# Fitting a minibinder to a Streptomyces DUF6924 protein

A tryptophan sits between glutamates on one helix of our target, a DUF6924 domain-containing protein from Streptomyces, offering a broad aromatic face amid negative charge. We follow a 67-residue minibinder as a script makes substitutions in it, each step starting from the best design so far. All structures and outcomes here are computed, and none has been tested in the lab.

Target: MVELSGLSERSEFSPVIIRTDFTDEAAWQETTAELESSSPHDGDPAQSYDVVEAPELDGADTDAVLAAISADEELWEQLSVVFVADGTTMRAGHHALLAVTTMTREDFDDDEDYEAAVEFGREFRTVPSGVHSIHVNLELANMDFEEFSSSAHEDSEGVFRSFAER

Starting binder: MSEEVKRKRKERIRFYRSLVKEIAKGMSKEEAKKFLRDVAEHTDDEELAEFAYKFIEYLEKNNVYFR

Structure prediction before any mutation:
């Protein structure tokens, strides 16, 4: 059983980051620095995401992460997506996190809507600067999961990069 | 996962989807906030009003992409 109690006073607007690789603290610090630098600026403090660093999740795969979240019913109710900082995150120069949908078929009115949402899978890689935007747009049902995952699929490195102007 | 939590999650998703349908008519961020406030102030549904106020807070704290 994995304890997620570090989230006891979280805002539903805060993305949840699950750390699953504990072998490289410097890479982790680089990742969190990028997350902090990409936080919204309008009246929001630098701390705008919640981090889970549970040792029991060291080396955990997507299924284990989702199981830990679904065991916390209040947290599961709140989240449409979770972000995993894993070994791939640590090793990659862009430090991309794995965005994993927590939504299931039951969350959709039609099976066709669910099938469209997962057309490119139930997970995709995102640069840290995309995390807040992905979280908010999925929480508000303003965008669908496949709008982000298809963008990642088309990227030469398989990573979602912000829709912001470049 | 309890049935109460499942029902609560579905309600949240449905309320947000209904609000977004009205916003997706090309509203600006400020127009969307005015629309949401108007919904919250005029609806008989206390839960819808709660979600409309939460939506406003999301818009103020985050970049949300309107189509």
């Amino acid at each position: 059983m994995v304890e997620l109690s570090g989230l006891s006073e979280r805002s539903e607007f805060s993305p949840v980051i699950i750390r699953t690789d504990f072998t490289d603290e410097a890479a982790w610090q680089e990742t969190t620095a990028e997350l902090e630098s990409s936080s919204p600026h309008d009246g929001d403090p630098a701390q705008s995401y919640d981090v889970v660093e549970a040792p029991e999740l060291d080396g955990a795969d997507t299924d284990a992460v989702l199981a830990a979240i679904s065991a916390d019913e209040e947290l599961w109710e709140q989240l449409s997506v979770v972000f995993v900082a894993d070994g791939t995150t640590m090793r990659a120069g862009h430090h991309a996190l794995l965005a994993v949908t927590t939504m299931t078929r039951e969350d959709f009115d039609d099976d066709e809507d669910y099938e469209a949402a997962v057309e490119f899978g139930r997970e995709f890689r995102t640069v840290p600067s995309g995390v807040h935007s992905i979280h908010v747009n999925l929480e508000l049902a303003n965008m669908d999961f496949e709008e982000f995952s298809s963008s990642a699929h088309e990227d030469s490195e398989g990573v979602f990069r912000s829709f912001a102007e470049r | 996962m309890s049935e109460e939590v499942k029902r609560k999650r579905k309600e949240r998703i449905r309320f947000y989807r209904s609000l977004v349908k009205e916003i997706a008519k090309g509203m600006s961020k400020e127009e969307a906030k005015k629309f949401l406030r108007d919904v919250a102030e005029h609806t008989d549904d206390e839960e819808l009003a709660e979600f409309a106020y939460k939506f406003i807070e999301y818009l103020e704290k985050n970049n949300v992409y309107f189509r």

That tryptophan is the target's W76. In the starting model, the binder's N-terminus and first helix lie against it and the acidic E73, E77 and D107. The binder's third helix and tail cover a more hydrophobic patch formed by the target's F13, V136 and L140.

## The first helix

Step 1 pairs Y16F with F66K, and the design scores far below the start. The binder's Y16, in the first helix, packs on the target's L140, while F66 in the tail only grazes the target's N142. One substitution removes a hydroxyl and the other trades a ring for a charge. The variant has no reliable docked pose, and either could be responsible.

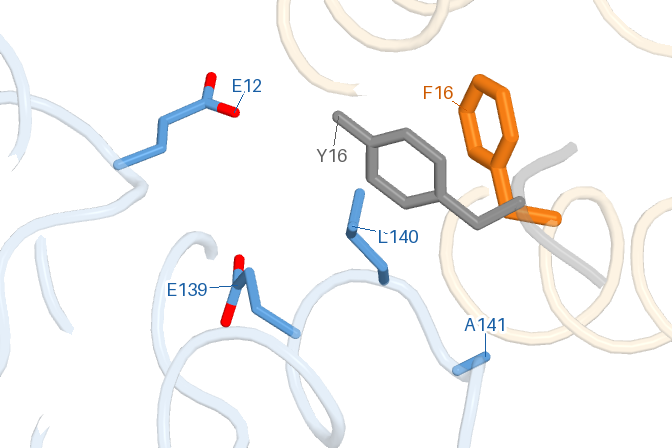
Y16F near the target's E139, L140 and A141, with the old side chain in gray, the new in orange and target residues in blue. Here and below, any dashes link polar atoms that lie close in one sampled model; the text goes by what most predictions agree on, which may be fewer bonds.

Step 2, K6A with R17E, is predicted to impair binding severely. The binder's K6 has no consistent contact and R17 just brushes the target's F108 and A141. Together the substitutions make the helix more negative, plausibly a poor match for an acidic target, but the new pose is too uncertain to show it.

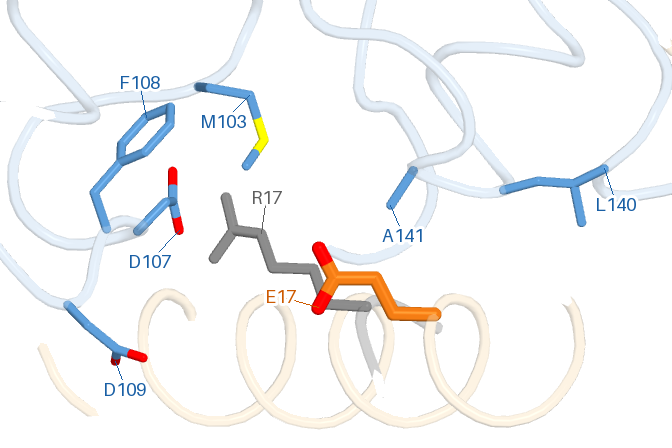
R17E near the target's D107, F108, D109 and A141.

Step 3 tries Y16L alone, for a large predicted loss. Leucine is hydrophobic too, but shorter than tyrosine and without its flat ring or hydroxyl. The binder no longer docks convincingly, suggesting that greasiness alone does not suffice against the target's L140.

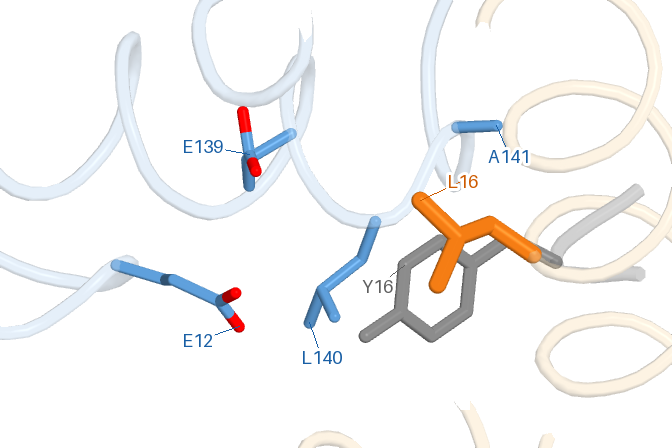
Y16L beside the target's E139 and L140.

With R12M in step 4, the design is expected to be a much weaker binder. The binder's R12 forms salt bridges with the target's E77 and E139, hydrogen-bonds to the E77 backbone and rests on Q78. Methionine is long but uncharged and cannot link the two glutamates, which may be why no clear pose emerges.

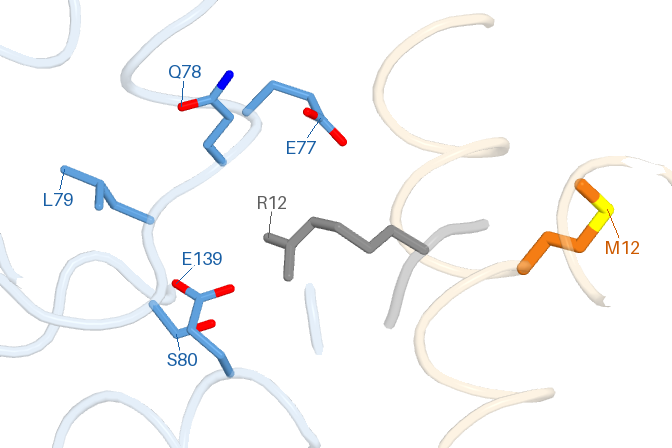
R12M, laid onto the earlier pose, by the target's E77, Q78 and E139.

## Around the target's L140 and N142

Step 5 makes V64P and scores below the start. The binder's V64 lies in the tail and packs on the target's L140. Proline restricts the backbone and removes its amide hydrogen, so it may distort the loop, though the variant's placement is too doubtful to tell.

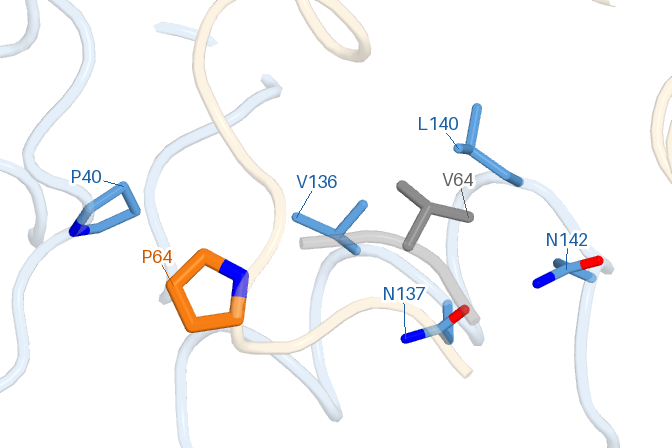
V64P, laid onto the earlier pose, near the target's V136, L140 and N142.

F55R, in step 6, is predicted to bind far worse. From the third helix, the binder's F55 also packs on the target's L140. Arginine brings a charge to this nonpolar spot, a likely mismatch, and the model cannot settle on a complex.

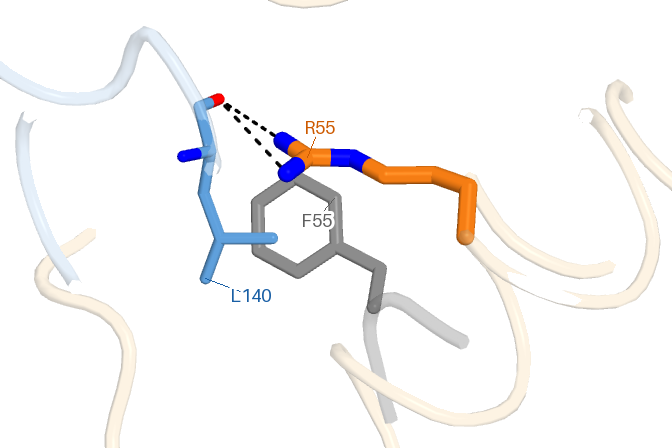
F55R beside the target's L140.

Step 7 introduces V20L, which brings a steep predicted loss. The binder's V20, in the first helix, sits against the target's N142. Leucine reaches farther and might crowd the contact, but there is no trustworthy pose in which to check.

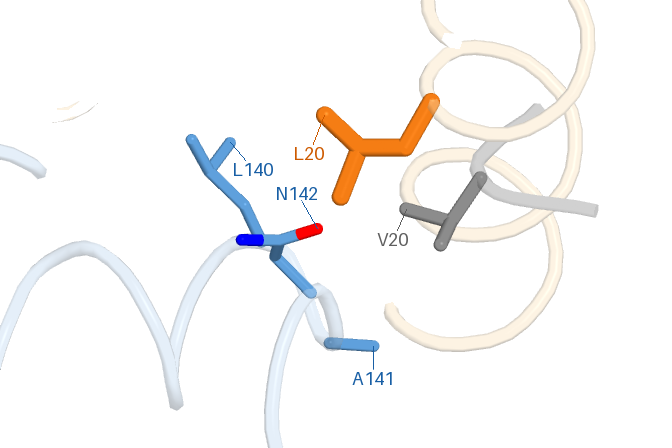
V20L near the target's L140, A141 and N142.

In step 8, K61A scores well below the start, by a wide margin. The binder's K61, in the third helix, makes only glancing contact with the target's P40 and D44. Alanine gives up a positive charge, yet such faint contacts do little to explain why the docking becomes uncertain.

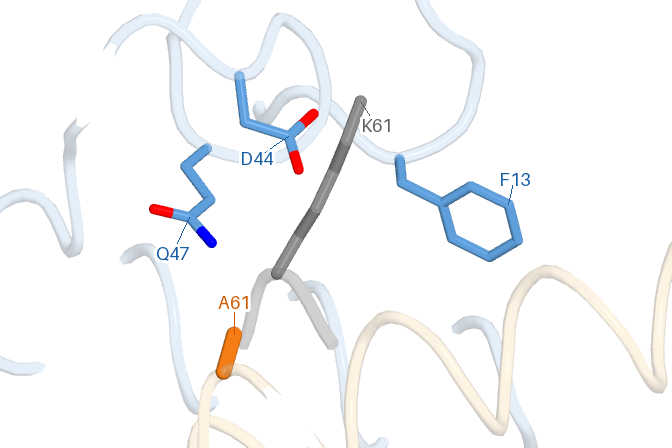
K61A with the target's F13, D44 and Q47.

Step 9 combines R12L and Y65L and is predicted to impair binding greatly. Leucine cannot make the salt bridges of the binder's R12. In the tail, Y65 packs on the target's M143 and F163 and hydrogen-bonds through its backbone to N142. Leucine could keep that bond in principle, but no dependable pose remains and the two effects cannot be separated.

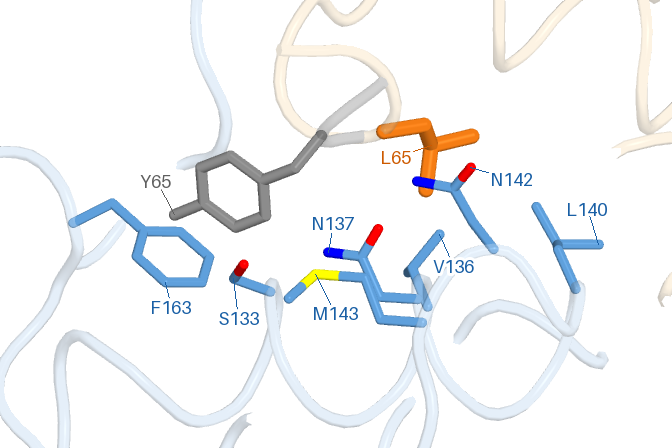
Y65L near the target's N142, M143 and F163.

## The rim and the aromatic contacts

Step 10 is K10D, expected to give a far weaker binder. The binder's K10, in the first helix, lies just within reach of the target's E106. Aspartate may be repelled there, and it is also a poorer helix former. Either could account for the poorly defined complex.

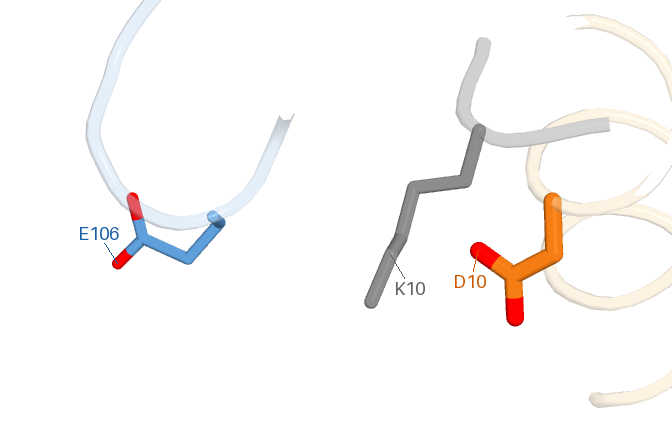
K10D, laid onto the earlier pose, near the target's E106.

Step 11 joins Y16F to E60V, and the predicted loss is large. The binder's Y16 rests on the target's L140, whereas E60 in the third helix has no lasting partner. Again the pose is unresolved. Both Y16F variants carry a second substitution, so the worth of the hydroxyl stays unknown.

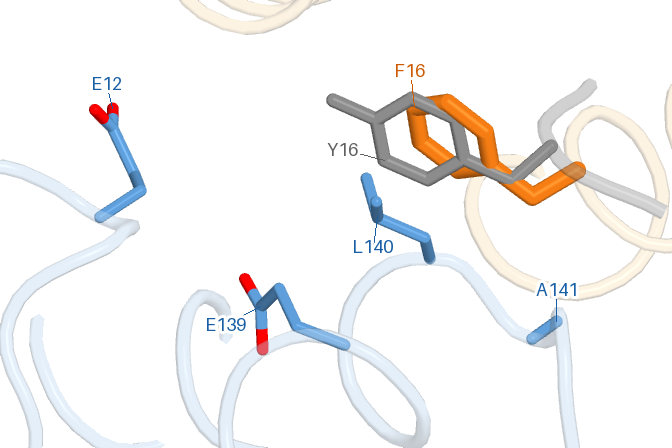
Y16F with the target's E139, L140 and A141.

E60A on its own, in step 12, scores far below the start. The binder's E60 has no regular target contact to lose, so the interface does not explain why this variant lacks a credible pose. The starting pose may simply be fragile, a reason to read the earlier chemical explanations cautiously.

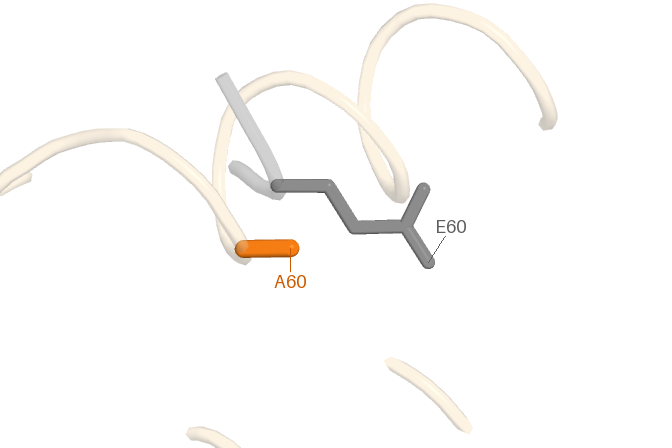
E60A, with no target residue close enough to draw.

Step 13 makes Y58T and N62Y together and is predicted to bind worse. The binder's Y58, in the third helix, packs on the target's F13, V136 and L140 and hydrogen-bonds to the backbone of its E12. Threonine keeps only V136 and L140, and the binder's K54 and E57 lose their contacts with the target's E12 and F13. In the following loop, Y62 adds the target's P40 and H132 to asparagine's contact with V136. The weakened hold around F13 may outweigh that addition.

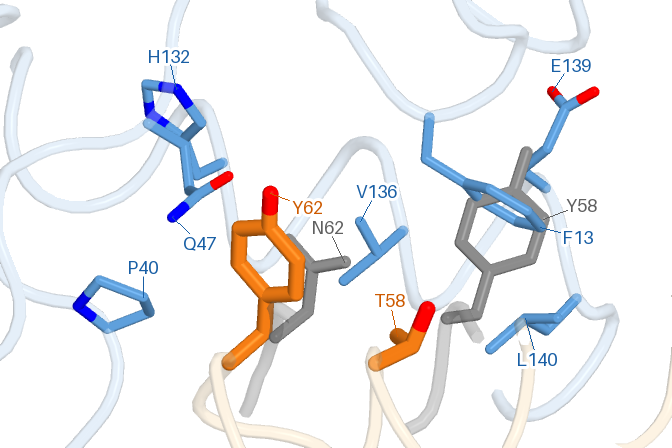
Y58T and N62Y among the target's F13, P40, H132, V136 and L140.

Step 14, R9E with Y58Q, is also a predicted loss. From the first helix, the binder's R9 packs on the target's W76, pairs with D107, and hydrogen-bonds to the T102 side chain and the backbones of W76, L79 and T102. Glutamate reverses the charge and cannot donate those bonds, while glutamine removes the ring at binder position 58. With no firm pose, both remain suspects.

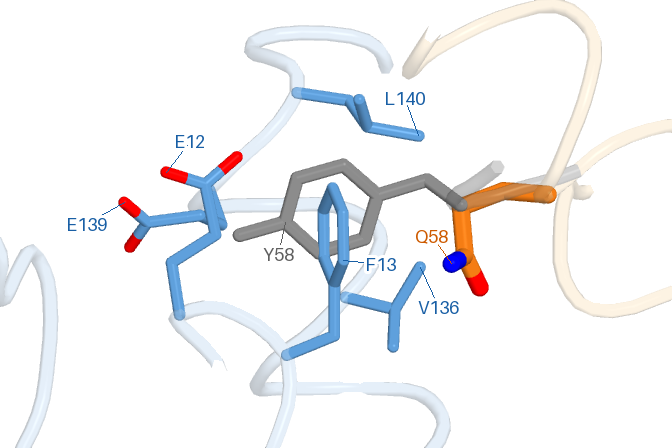
Y58Q near the target's E12, F13, V136 and L140.

Step 15 tests R12Y, which is predicted to bind much worse. Tyrosine can donate a hydrogen bond but cannot form salt bridges with the target's E77 and E139, and the docking is again unreliable. Methionine, leucine and tyrosine all lack arginine's charge, which points to charge as what binder position 12 needs.

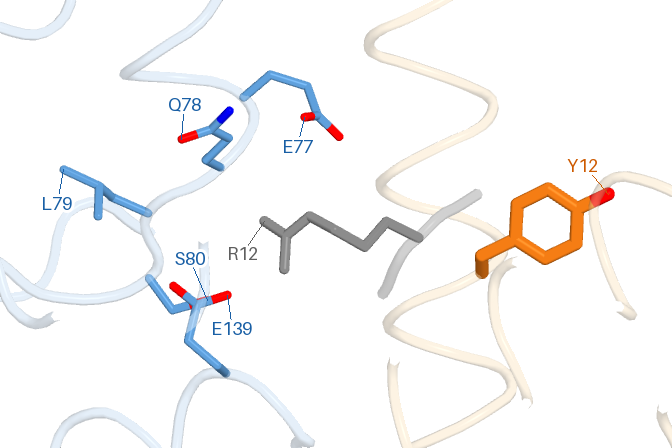
R12Y, laid onto the earlier pose, by the target's E77, Q78 and E139.

## The chain ends and the hydrophobic patch

Step 16 pairs M1P with F55A and is predicted to improve binding, so both carry forward. The binder's M1 touches the target's S70, E73 and W76, while proline keeps only W76, whose aromatic face suits its ring. A55 hardly reaches the target's L140, where F55 packed. Elsewhere, the binder's K6 gains contact with the target's W76, and its K54 a salt bridge with E77. Less bulk may let the binder settle differently, but neither substitution can be credited alone.

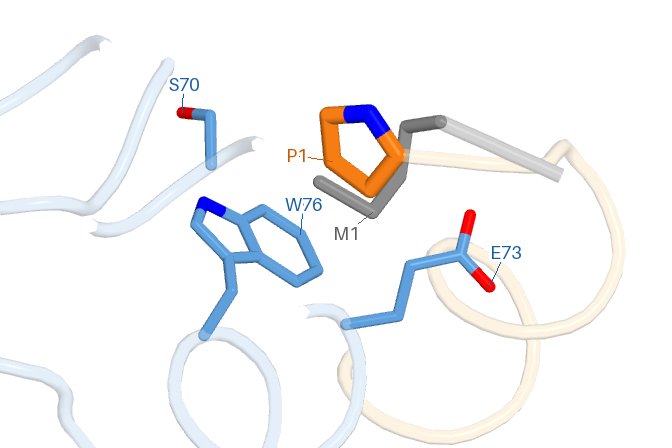
M1P beside the target's S70, E73 and W76.

In step 17, R67E scores below this new best design. The binder's C-terminal R67 forms a salt bridge with the target's E147, and glutamate finds no stable partner. A new backbone hydrogen bond from the binder's Y65 to the target's N137 apparently does not compensate.

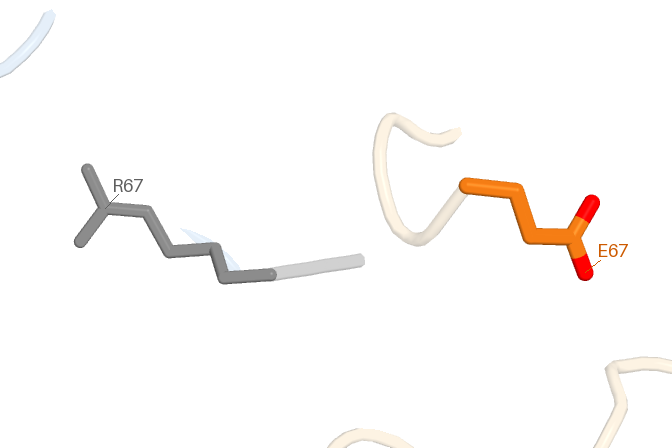
R67E, with the old binder laid onto the new pose and no target residue close enough to draw.

Step 18 applies N62Y alone, for a large predicted gain, and it becomes the best design so far. The binder's N62 touches only the target's V136. Tyrosine spreads across P40, H132 and V136 and hydrogen-bonds to the backbone of the target's F13, on which the binder's K61 now packs too. A ring with a polar tip seems to suit this spot. Step 13 lacked that bond, perhaps because Y58 was gone, although positions 1 and 55 differed as well.

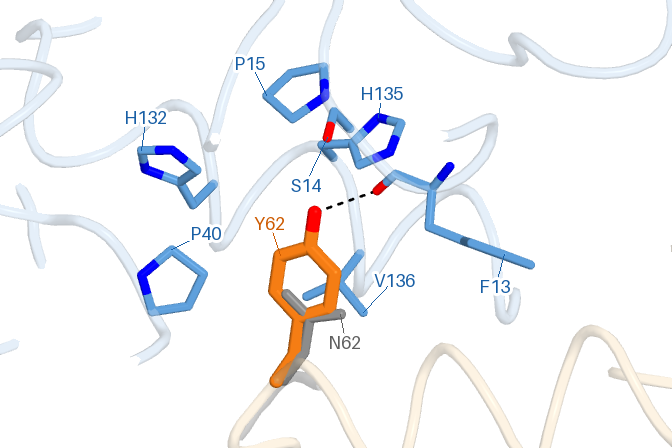
N62Y among the target's F13, P40, H132 and V136.

Step 19 combines V5A with A55F and scores far below the best design so far. In the first helix, A5 touches the same target residues as valine: E73, W76 and E77. F55 packs on the target's L140 again, and the binder's tail gains contacts with N137 and M143. However, the binder's R12 loses its salt bridge with the target's E77, and its R9 no longer packs on M103. The bulky ring may shift the binder, consistent with step 16, but V5A could contribute too.

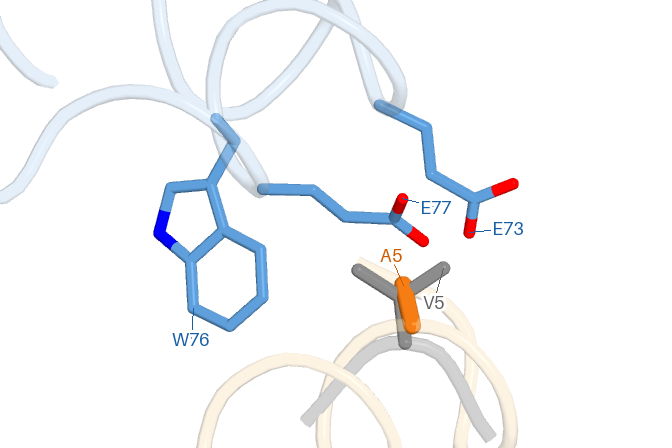
V5A beside the target's E73, W76 and E77.

## What this target wants

The overall best design comes from step 18 and carries M1P, F55A and N62Y. It scores far above the start, and its interface is predicted with confidence.

Final binder: PSEEVKRKRKERIRFYRSLVKEIAKGMSKEEAKKFLRDVAEHTDDEELAEFAYKAIEYLEKYNVYFR

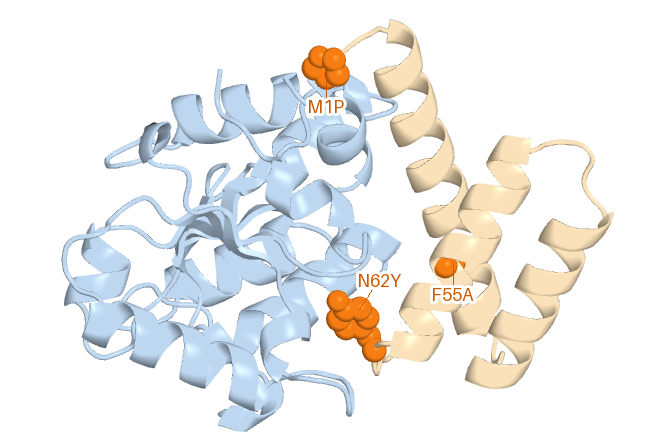
The final complex, with the target in pale blue, the binder in pale orange and side chains that differ from the start as orange spheres.

On the acidic side, the predictions favor long, positive side chains along the binder's first helix. R9 reaches the target's D107 and nearby backbone, R12 spans E77 and E139, and K6, K10 and R14 pair with E106 or D109. The binder's P1 and V5 supply compact packing on the target's W76.

On the hydrophobic side, they favor tyrosines at binder positions 16, 58 and 62, which together cover the target's F13, P40, V136 and L140. Y62 has the clearest support, since its gain comes from a single substitution. Valines at binder positions 20 and 64 are preferred to leucine and proline respectively, and alanine looks suitable at 55, though it is never tested alone.

The predictions argue against removing the binder's charge at 12, placing acids at 10 or 67 (and possibly 9 or 17), putting arginine at 55, or giving up the rings at 16 and probably 58. Even the peripheral E60 and K61 are best kept, since alanine at either brings a large predicted loss in the starting design.